The target is small ribosomal subunit protein uS8 from the Microgenomates group.

Target sequence: MSVNDHLSDLLSRITNATLRRKEEVTAPFTKLTMAVGEVLVREKYIQSVDQKNDGKSRKLVLRLRYVDGNPSITGLGRVSKPGVRIYVRSGRIPLVLGGKGLVIISTSKGVMSGSQARKKRLGGEVICKVW

Starting nanobody, numbered sequentially along the chain: QVQLQESGGGLVQAGGSLRLSCAASGYIYSINAMGWYRQAPGKEREFVAAITTGGGTYYADSVKGRFTISRDNAKNTVYLQMNSLKPEDTAVYYCAAENLYSVVFEYWGQGTQVTVSS

Here is the predicted structure of the unmutated complex.
Amino acid sequence: MSVNDHLSDLLSRITNATLRRKEEVTAPFTKLTMAVGEVLVREKYIQSVDQKNDGKSRKLVLRLRYVDGNPSITGLGRVSKPGVRIYVRSGRIPLVLGGKGLVIISTSKGVMSGSQARKKRLGGEVICKVW
Amino acid sequence: QVQLQESGGGLVQAGGSLRLSCAASGYIYSINAMGWYRQAPGKEREFVAAITTGGGTYYADSVKGRFTISRDNAKNTVYLQMNSLKPEDTAVYYCAAENLYSVVFEYWGQGTQVTVSS
């Protein structure tokens, strides 16, 4: 696998970890993967996100969130990909499952949830959908 | 490319029940969720319920506990069982389908009227 798409790698690792009921996920650190993790914490999809140096490289560590034995993340969908970037204006930010899920969007003011971007009247690149 | 056909609407007394159906046809490979929205006169369309291909169900707070969404994969049909109906549930109910891996598309049915009399 090419490591040029660390976000897709992160999303795959989270998906696999939730299927196996793991408590945490480790992935390569990037500014983008950290920012996505921070949105997931704010929106209560995961417990925490931290960075850790293992002596060779910086790693991202996510502690997964479970409620009554069920993962808070039930699905993740990459939207914007290398070679096919998807941008929306603030008025066109999509809802996921009628608002029960969310989009994560990269704006001029940082990476945030679609609802936060909408409140700030910011458009941006739609990174992924979470539900 | 995806067609959604609703049925089951009608007039019912408060406290009664109705079951809505939505059959999907056409190119359904891209559909990962189906659900229901409603729109009362003079109001914006609002989310009611959704079900994903993985079986997860989601409900608006106003209908949780009274409505149940389910799916028959063999028929590509989603059902909304509506119990304990209230006059506030009166609306046109629209079936919708989503691709959770894209920002492009939602498909909508034509709508079916549900009227709950007091």
């Amino acid at each position: 696998m090419s490591v040029n798409d660390h976000l897709s790698d992160l999303l795959s690792r989270i998906t696999n970890a939730t299927l196996r009921r793991k408590e945490e996920v480790t992935a390569p650190f990037t500014k983008l993967t950290m920012a996505v993790g921070e949105v997931l914490v704010r929106e209560k999809y995961i417990q925490s996100v931290d960075q850790k140096n293992d002596g060779k490289s910086r790693k991202l560590v996510l502690r997964l969130r479970y409620v009554d034995g069920n993962p808070s993340i039930t699905g993740l969908g990459r939207v914007s990909k290398p070679g096919v970037r998807i941008y929306v204006r603030s008025g066109r930010i999509p809802l996921v499952l009628g608002g029960k899920g969310l989009v994560i969007i990269s704006t001029s003011k940082g990476v945030m949830s679609g609802s936060q971007a909408r409140k700030k009247r910011l458009g941006g690149e739609v990174i992924c959908k979470v539900w | 490319q995806v067609q959604l056909q609703e049925s089951g609407g009608g007039l019912v007394q408060a406290g009664g029940s109705l079951r809505l159906s939505c059959a999907a046809s056409g190119y359904i490979y891209s559909i990962n969720a189906m659900g229901w929205y409603r729109q009362a006169p003079g109001k914006e369309r609002e989310f009611v319920a959704a079900i994903t291909t993985g079986g997860g169900t989601y409900y608006a707070d106003s209908v949780k506990g009274r409505f149940t969404i389910s799916r028959d994969n063999a028929k590509n049909t989603v059902y909304l069982q509506m119990n304990s109906l209230k006059p506030e549930d009166t609306a046109v109910y629209y079936c919708a389908a989503e691709n959770l891996y894209s920002v492009v598309f939602e498909y909508w049915g034509q709508g079916t009227q549900v009227t709950v009399s007091s």

All structures and binding effects described here are computed predictions, and none is a laboratory measurement.

## Mutant 1: F105T

For this binder, F105T is predicted to help binding. Position 105 lies in CDR3, and neither the large aromatic Phe nor the small polar Thr makes lasting contact with the target. The contacts therefore do not explain the gain, which may come from an effect on the loop's shape. This mutant becomes the parent, the best design so far and the basis for the next comparison.

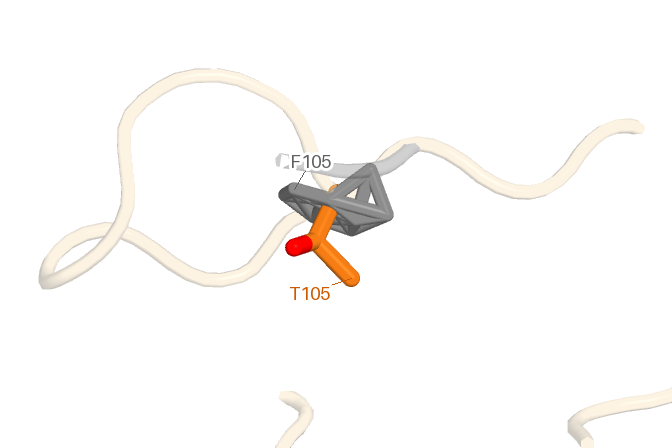
F105T, with the old side chain in gray and the new one in orange; target residues, blue in these close-ups, are too distant to appear here. These views use one predicted model apiece and draw its polar contacts as dashes; the text goes by what most predictions agree on, which may be fewer bonds.

## Mutant 2: S102N

So here's the deal with the S102N variant: it is predicted to bind the target about as well as the parent. Ser102 in CDR3 forms a backbone hydrogen bond with the target's Lys129, a strand residue, and Asn102 does the same. A main-chain bond can survive a change of side chain, which likely explains the tolerance. The parent keeps Ser102.

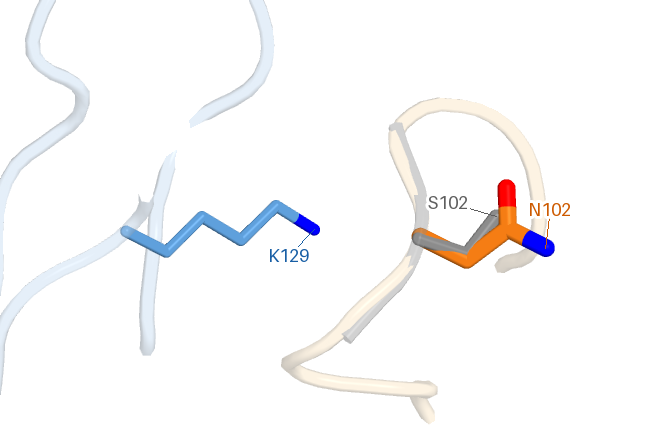
S102N beside the target's Lys129.

## Mutant 3: I28T+T52S+S102N

I28T+T52S+S102N probably impairs binding severely, according to the model. No reliable bound arrangement emerges, so only the old contacts can be read. Ile28 in CDR1 has no regular partner, while Thr52 in CDR2 rests against the target's Leu97 with a side chain one methyl group larger than Ser. Since S102N alone is neutral, suspicion falls on the other two mutations or on the combination. The parent stands.

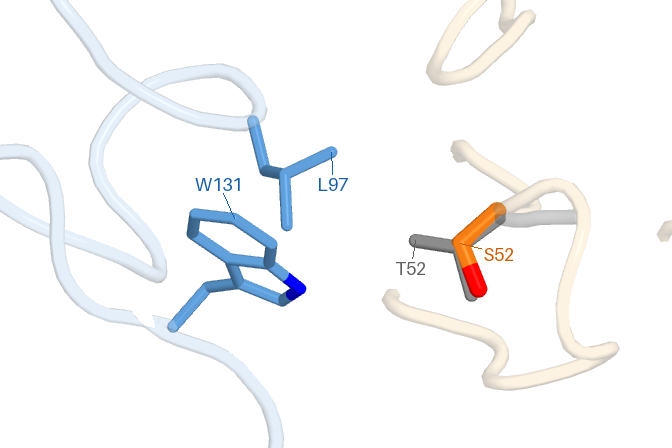
T52S superimposed on the parent's pose, near target residues Leu97 and Trp131.

## Mutant 4: I28T+N99G+V104G

Should I28T+N99G+V104G be made, predicted recognition of the target will deteriorate sharply. Position 28 still makes no lasting contact, and Gly99 retains Asn99's backbone hydrogen bond to the target's Lys129. Gly104 now grazes the target's Pro94 and Leu95, and the binder's Asn32 reaches target Trp131.

The losses are elsewhere in CDR3: Leu100 leaves the target's Leu97 and Trp131, and Tyr101 leaves its Gly77. Two new glycines may loosen the loop that positions these side chains, though no mutation is isolated. None is kept.

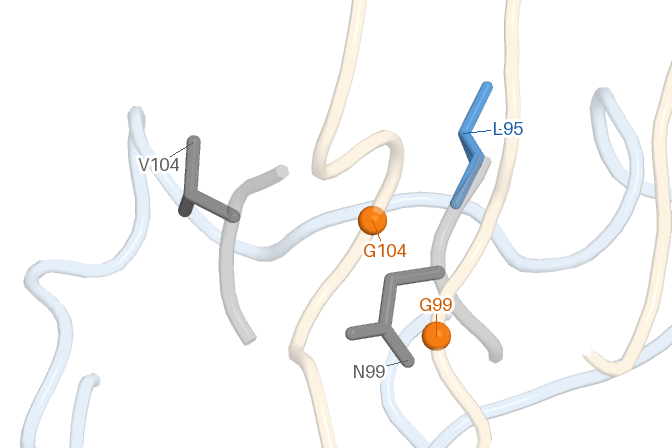
N99G and V104G, with the target's Leu95.

## Mutant 5: A33I+E98S+V103I

For this binder, A33I+E98S+V103I is expected to hinder binding greatly. The model cannot place the mutant on the target with confidence. In the parent, Ala33 of CDR1 brushes the target's Leu97, and Glu98 of CDR3 hydrogen-bonds to that residue's backbone. Val103, also in CDR3, lies against target Ile86 and Pro94. Ser may be too short to replace Glu, and either Ile could disturb the fit, but these effects cannot be separated. The parent is unchanged.

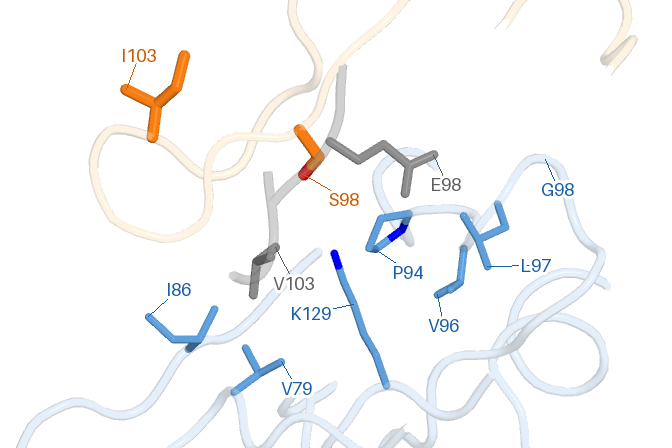
V103I and E98S overlaid on the parent's pose, with target residues including Ile86, Pro94 and Leu97.

## Mutant 6: V103F

So here's the deal with the V103F variant: its predicted binding is far worse. Val103 meets a nonpolar patch formed by the target's Ile86, on a strand, and Pro94, in a loop. Phe is chemically suited to such a surface, yet the mutant yields no dependable complex. Perhaps CDR3, as it stands in this parent, cannot position the larger ring. The parent retains Val103.

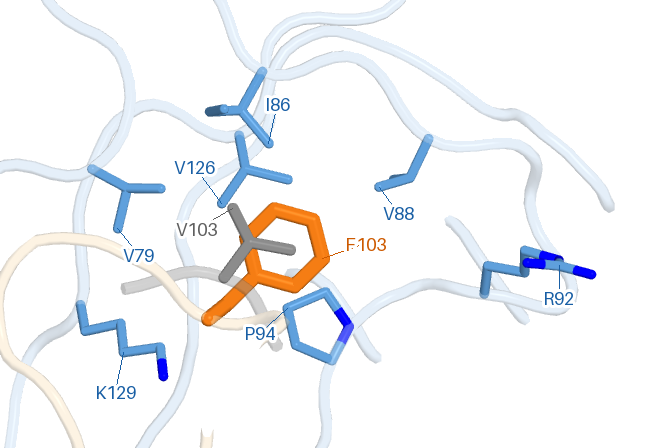
V103F among target residues including Val79, Ile86, Val88 and Pro94.

## Mutant 7: E98Q

E98Q probably impairs binding, as modelled. The binder's Glu98 hydrogen-bonds to the backbone of target Leu97, whereas Gln98 only skims that residue. The side chains are similar in size, but a charged carboxylate is a stronger hydrogen-bond acceptor than an amide, which may account for the loss. The binder's Leu100 gains a backbone hydrogen bond to target Lys129, and its Tyr101 gains contact with target Leu76, but these do not compensate. Glu98 stays.

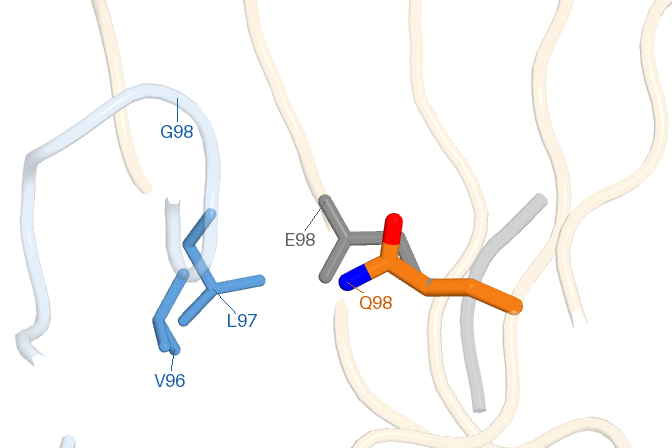
E98Q next to the target's Val96, Leu97 and Gly98.

## Mutant 8: A33W+T52L+Y101T

Should A33W+T52L+Y101T be made, recognition of the target is predicted to deteriorate drastically. No trustworthy binding geometry is found. The binder's Ala33 and Thr52 both border target Leu97, so enlarging them together could crowd it. Meanwhile, Thr101 lacks the ring that Tyr101 lays against the target's Gly77 and Trp131. Any of these changes could be responsible, and all are discarded.

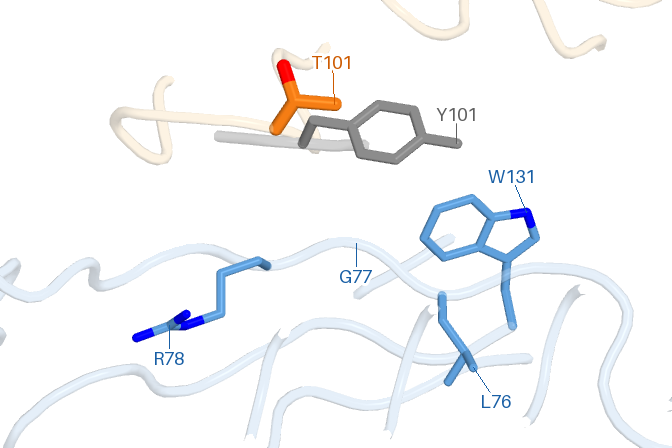
Y101T with the target's Leu76, Gly77, Arg78 and Trp131.

## Mutant 9: Y101W

For this binder, Y101W hinders predicted binding by a wide margin. Tyr101 in CDR3 covers the target's Gly77 and Trp131, both on strands. Glycine has no side chain, so it leaves a flat surface that suits an aromatic ring. Trp101 still reaches target Gly77 but loses target Trp131, suggesting that its larger ring system cannot fit against both. Tyr101 remains.

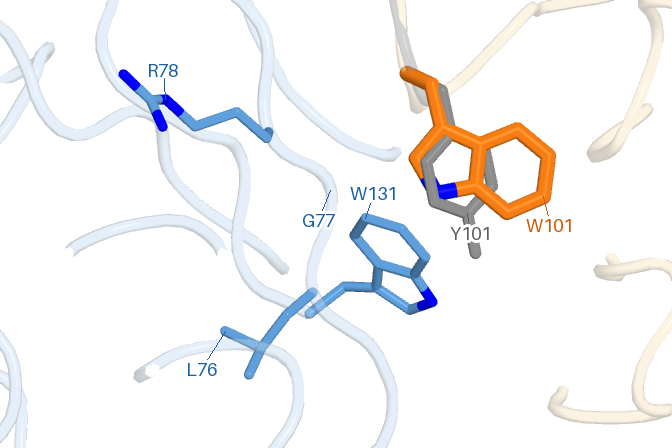
Y101W facing target residues Leu76, Gly77, Arg78 and Trp131.

## Mutant 10: N99Q+V103F+E106K

So here's the deal with the N99Q+V103F+E106K variant: it is predicted to bind the target better. All three mutations are in CDR3. Gln99 preserves the backbone hydrogen bond to the target's Lys129. Phe103 keeps Val's contacts with target Ile86 and Pro94 and extends to Val79 and Val88, covering more of that nonpolar patch. Glu106 had no regular partner, but Lys106, whose amine is a hydrogen-bond donor, bonds to the backbone of target Leu95. The binder's Tyr101 also picks up target Leu76.

Recall that V103F alone is strongly unfavorable in this same parent. Its effect evidently depends on Gln99, Lys106 or both, perhaps because they help seat the loop. The three mutations go forward together as the new parent.

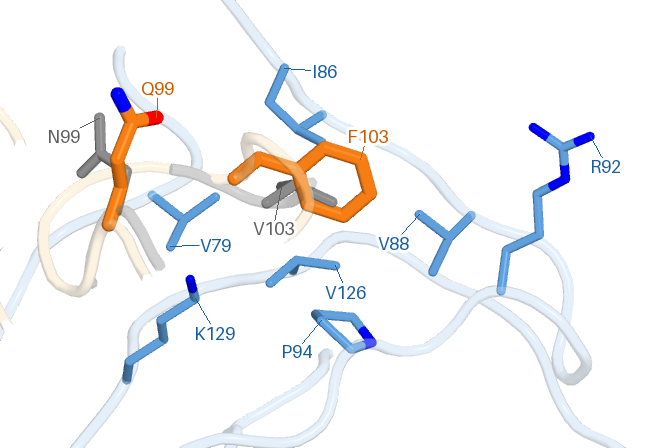
V103F and N99Q, with target residues including Val79, Ile86, Val88, Pro94 and Lys129.

## Mutant 11: Y59F+Y101F

Y59F+Y101F probably impairs binding, going by the prediction. Each mutation removes a hydroxyl group and leaves the ring. Phe59 in CDR2 maintains the backbone hydrogen bond to the target's Lys100, and Phe101 still lies against target Leu76, Gly77 and Trp131. These unchanged contacts explain neither the decline nor which hydroxyl matters. The parent keeps both tyrosines.

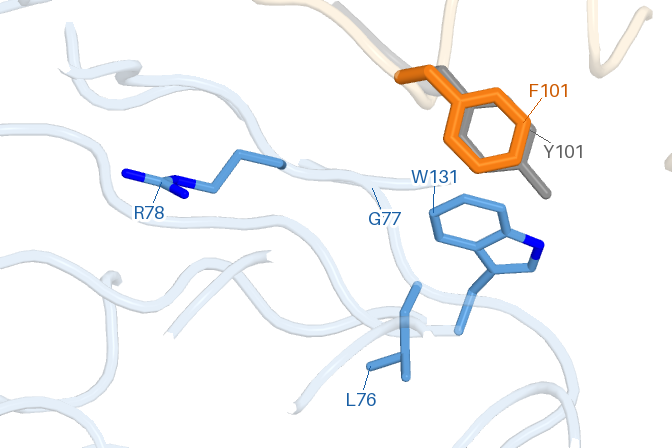
Y101F alongside the target's Leu76, Gly77, Arg78 and Trp131.

## Mutant 12: L100G+S102D

Should L100G+S102D be made, modelled recognition of the target will deteriorate steeply. The mutant has no convincing position on the target. In the parent, Leu100 of CDR3 bridges the target's Leu97 and Trp131, and Gly removes that hydrophobic side chain entirely. Asp102 also introduces a charge where Ser102 makes its backbone hydrogen bond to target Lys129. Losing Leu is a plausible cause, but the pair does not isolate it. Neither mutation is retained.

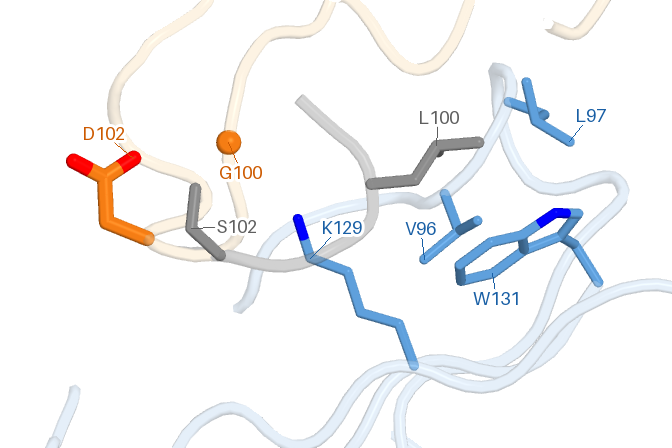
L100G and S102D placed on the parent's pose, near the target's Val96, Leu97, Lys129 and Trp131.

## Mutant 13: Y58V+Y59W

For this binder, Y58V+Y59W is computed to hinder binding substantially. Tyr58 in CDR2 hydrogen-bonds to the target's Thr74 and leans on its Leu97 and Lys100. The shorter Val58 has no hydroxyl and reaches only target Lys100, and the binder's Thr52 also slips off target Leu97. Trp59 preserves the backbone hydrogen bond to target Lys100. The lost contacts point toward position 58, although Trp59 may contribute. The parent carries on.

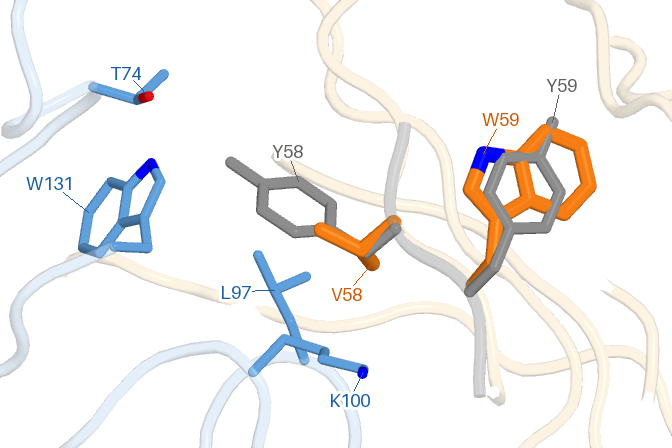
Y58V and Y59W with target residues Thr74, Leu97, Lys100 and Trp131.

## Mutant 14: Y29F

So here's the deal with the Y29F variant: its expected binding is about the same as the parent's. Neither Tyr nor Phe at this CDR1 position engages the target consistently, so removing the hydroxyl presumably costs little. The mutation is not adopted.

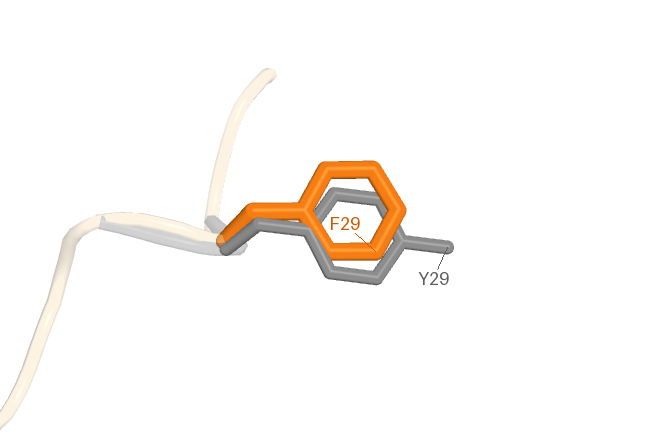
Y29F, with no target residue near enough to be drawn.

## Mutant 15: S102P

S102P probably impairs binding heavily in the modelled complex. Ser102's backbone hydrogen bond to the target's Lys129 disappears, and Pro102 makes only glancing contact with target Val79 and Lys129. Unlike Ser and Asn, proline has no backbone NH to donate, and its ring restricts the main chain.

The disturbance spreads along CDR3. Gln99 loses its own backbone bond to target Lys129, and Leu100 pulls away from target Leu97. A new backbone bond from Leu100 to target Lys129 and contact between Val104 and target Pro94 do not make up for this. Ser102 stays.

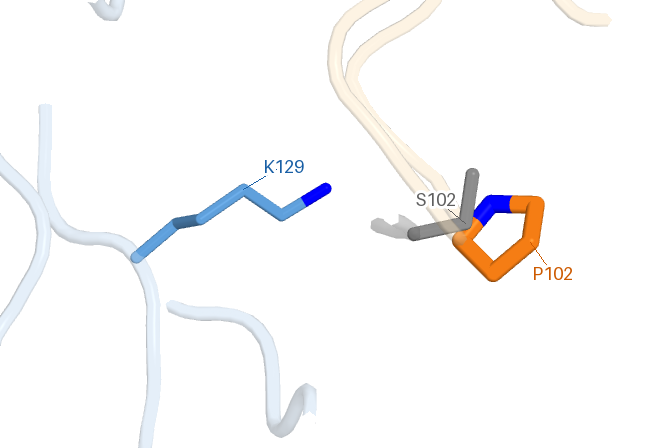
S102P next to the target's Lys129.

## Mutant 16: L100D

Should L100D be made, predicted recognition of the target will deteriorate markedly. The model finds no secure docking arrangement. The binder's Leu100 normally nestles against the target's Leu97 and Trp131, and Asp would bring a short, charged side chain to this nonpolar surface. Together with mutant 12, this single mutation suggests that position 100 needs hydrophobic bulk. The parent keeps Leu100.

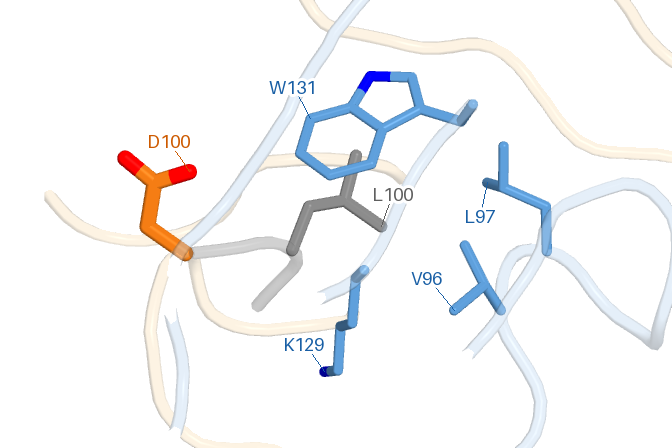
L100D mapped onto the parent's pose, among target residues Val96, Leu97, Lys129 and Trp131.

## Mutant 17: G56T+V104A

For this binder, G56T+V104A is predicted to help binding. Gly56 in CDR2 has no lasting contact, whereas Thr56 supplies a side chain that rests against the target's Thr74. In CDR3, Val104 likewise has no regular partner, and Ala104 lightly touches target Lys129. The binder's Phe103 gains target Val126, while its Thr52 loses target Leu97. The added packing plausibly outweighs that loss, but neither mutation can be credited alone. Both are carried forward.

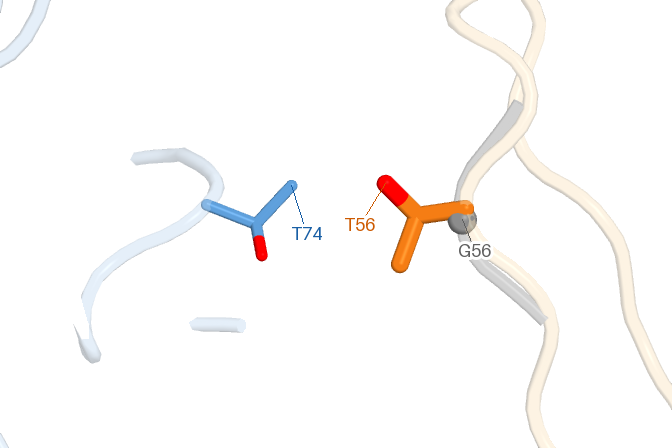
G56T beside the target's Thr74.

## The final design

Mutant 17 is the best design overall, carrying G56T+N99Q+V103F+V104A+F105T+E106K. Its predicted binding is far better than that of the starting nanobody, and its interface is modelled with confidence.

Final sequence: QVQLQESGGGLVQAGGSLRLSCAASGYIYSINAMGWYRQAPGKEREFVAAITTGGTTYYADSVKGRFTISRDNAKNTVYLQMNSLKPEDTAVYYCAAEQLYSFATKYWGQGTQVTVSS

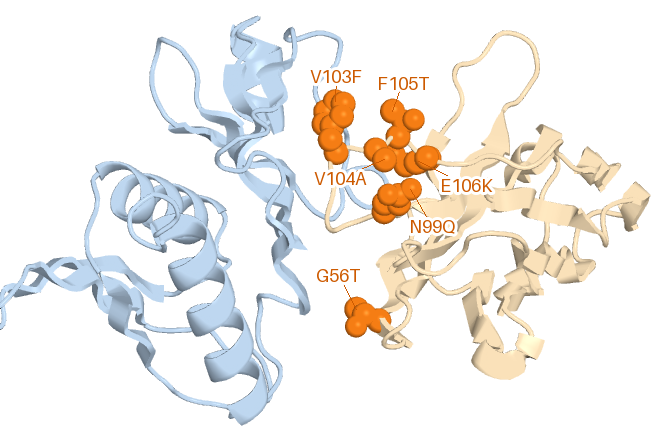
The whole final complex, with the target in pale blue, the binder in pale orange and the side chains that differ from the start as orange spheres.

## What this target wants

The predictions favor a binder that surrounds the target loop containing Leu97, Gly98 and Lys100. In the framework, Tyr37 hydrogen-bonds to the backbone of target Gly98, Phe47 lies against all three residues, and Asp61 forms a salt bridge with target Lys100; these positions are never varied here. CDR2 offers the ring of Tyr58 to target Leu97 and Lys100, the backbone of Tyr59 to target Lys100, and Thr56 to target Thr74.

In CDR3, the predictions favor a carboxylate at position 98 for the backbone of target Leu97, a hydrophobic Leu at 100 against target Leu97 and Trp131, and Tyr at 101 over target Leu76, Gly77 and Trp131. Positions 99 and 102 need main chains able to hydrogen-bond with target Lys129. Phe103 covers the target's nonpolar Val79, Ile86, Val88, Pro94 and Val126, but is favored only in the company of Gln99 and Lys106, the latter bonding to the backbone of target Leu95. Thr105 is favored without contacting the target.

The predictions argue against Gln at binder position 98, Asp at 100, Trp at 101, Pro at 102 and Phe at 103 on its own. Combinations that add glycines to CDR3, shorten Tyr58 or enlarge Ala33 also fare poorly, as does removing the hydroxyls of Tyr59 and Tyr101 together.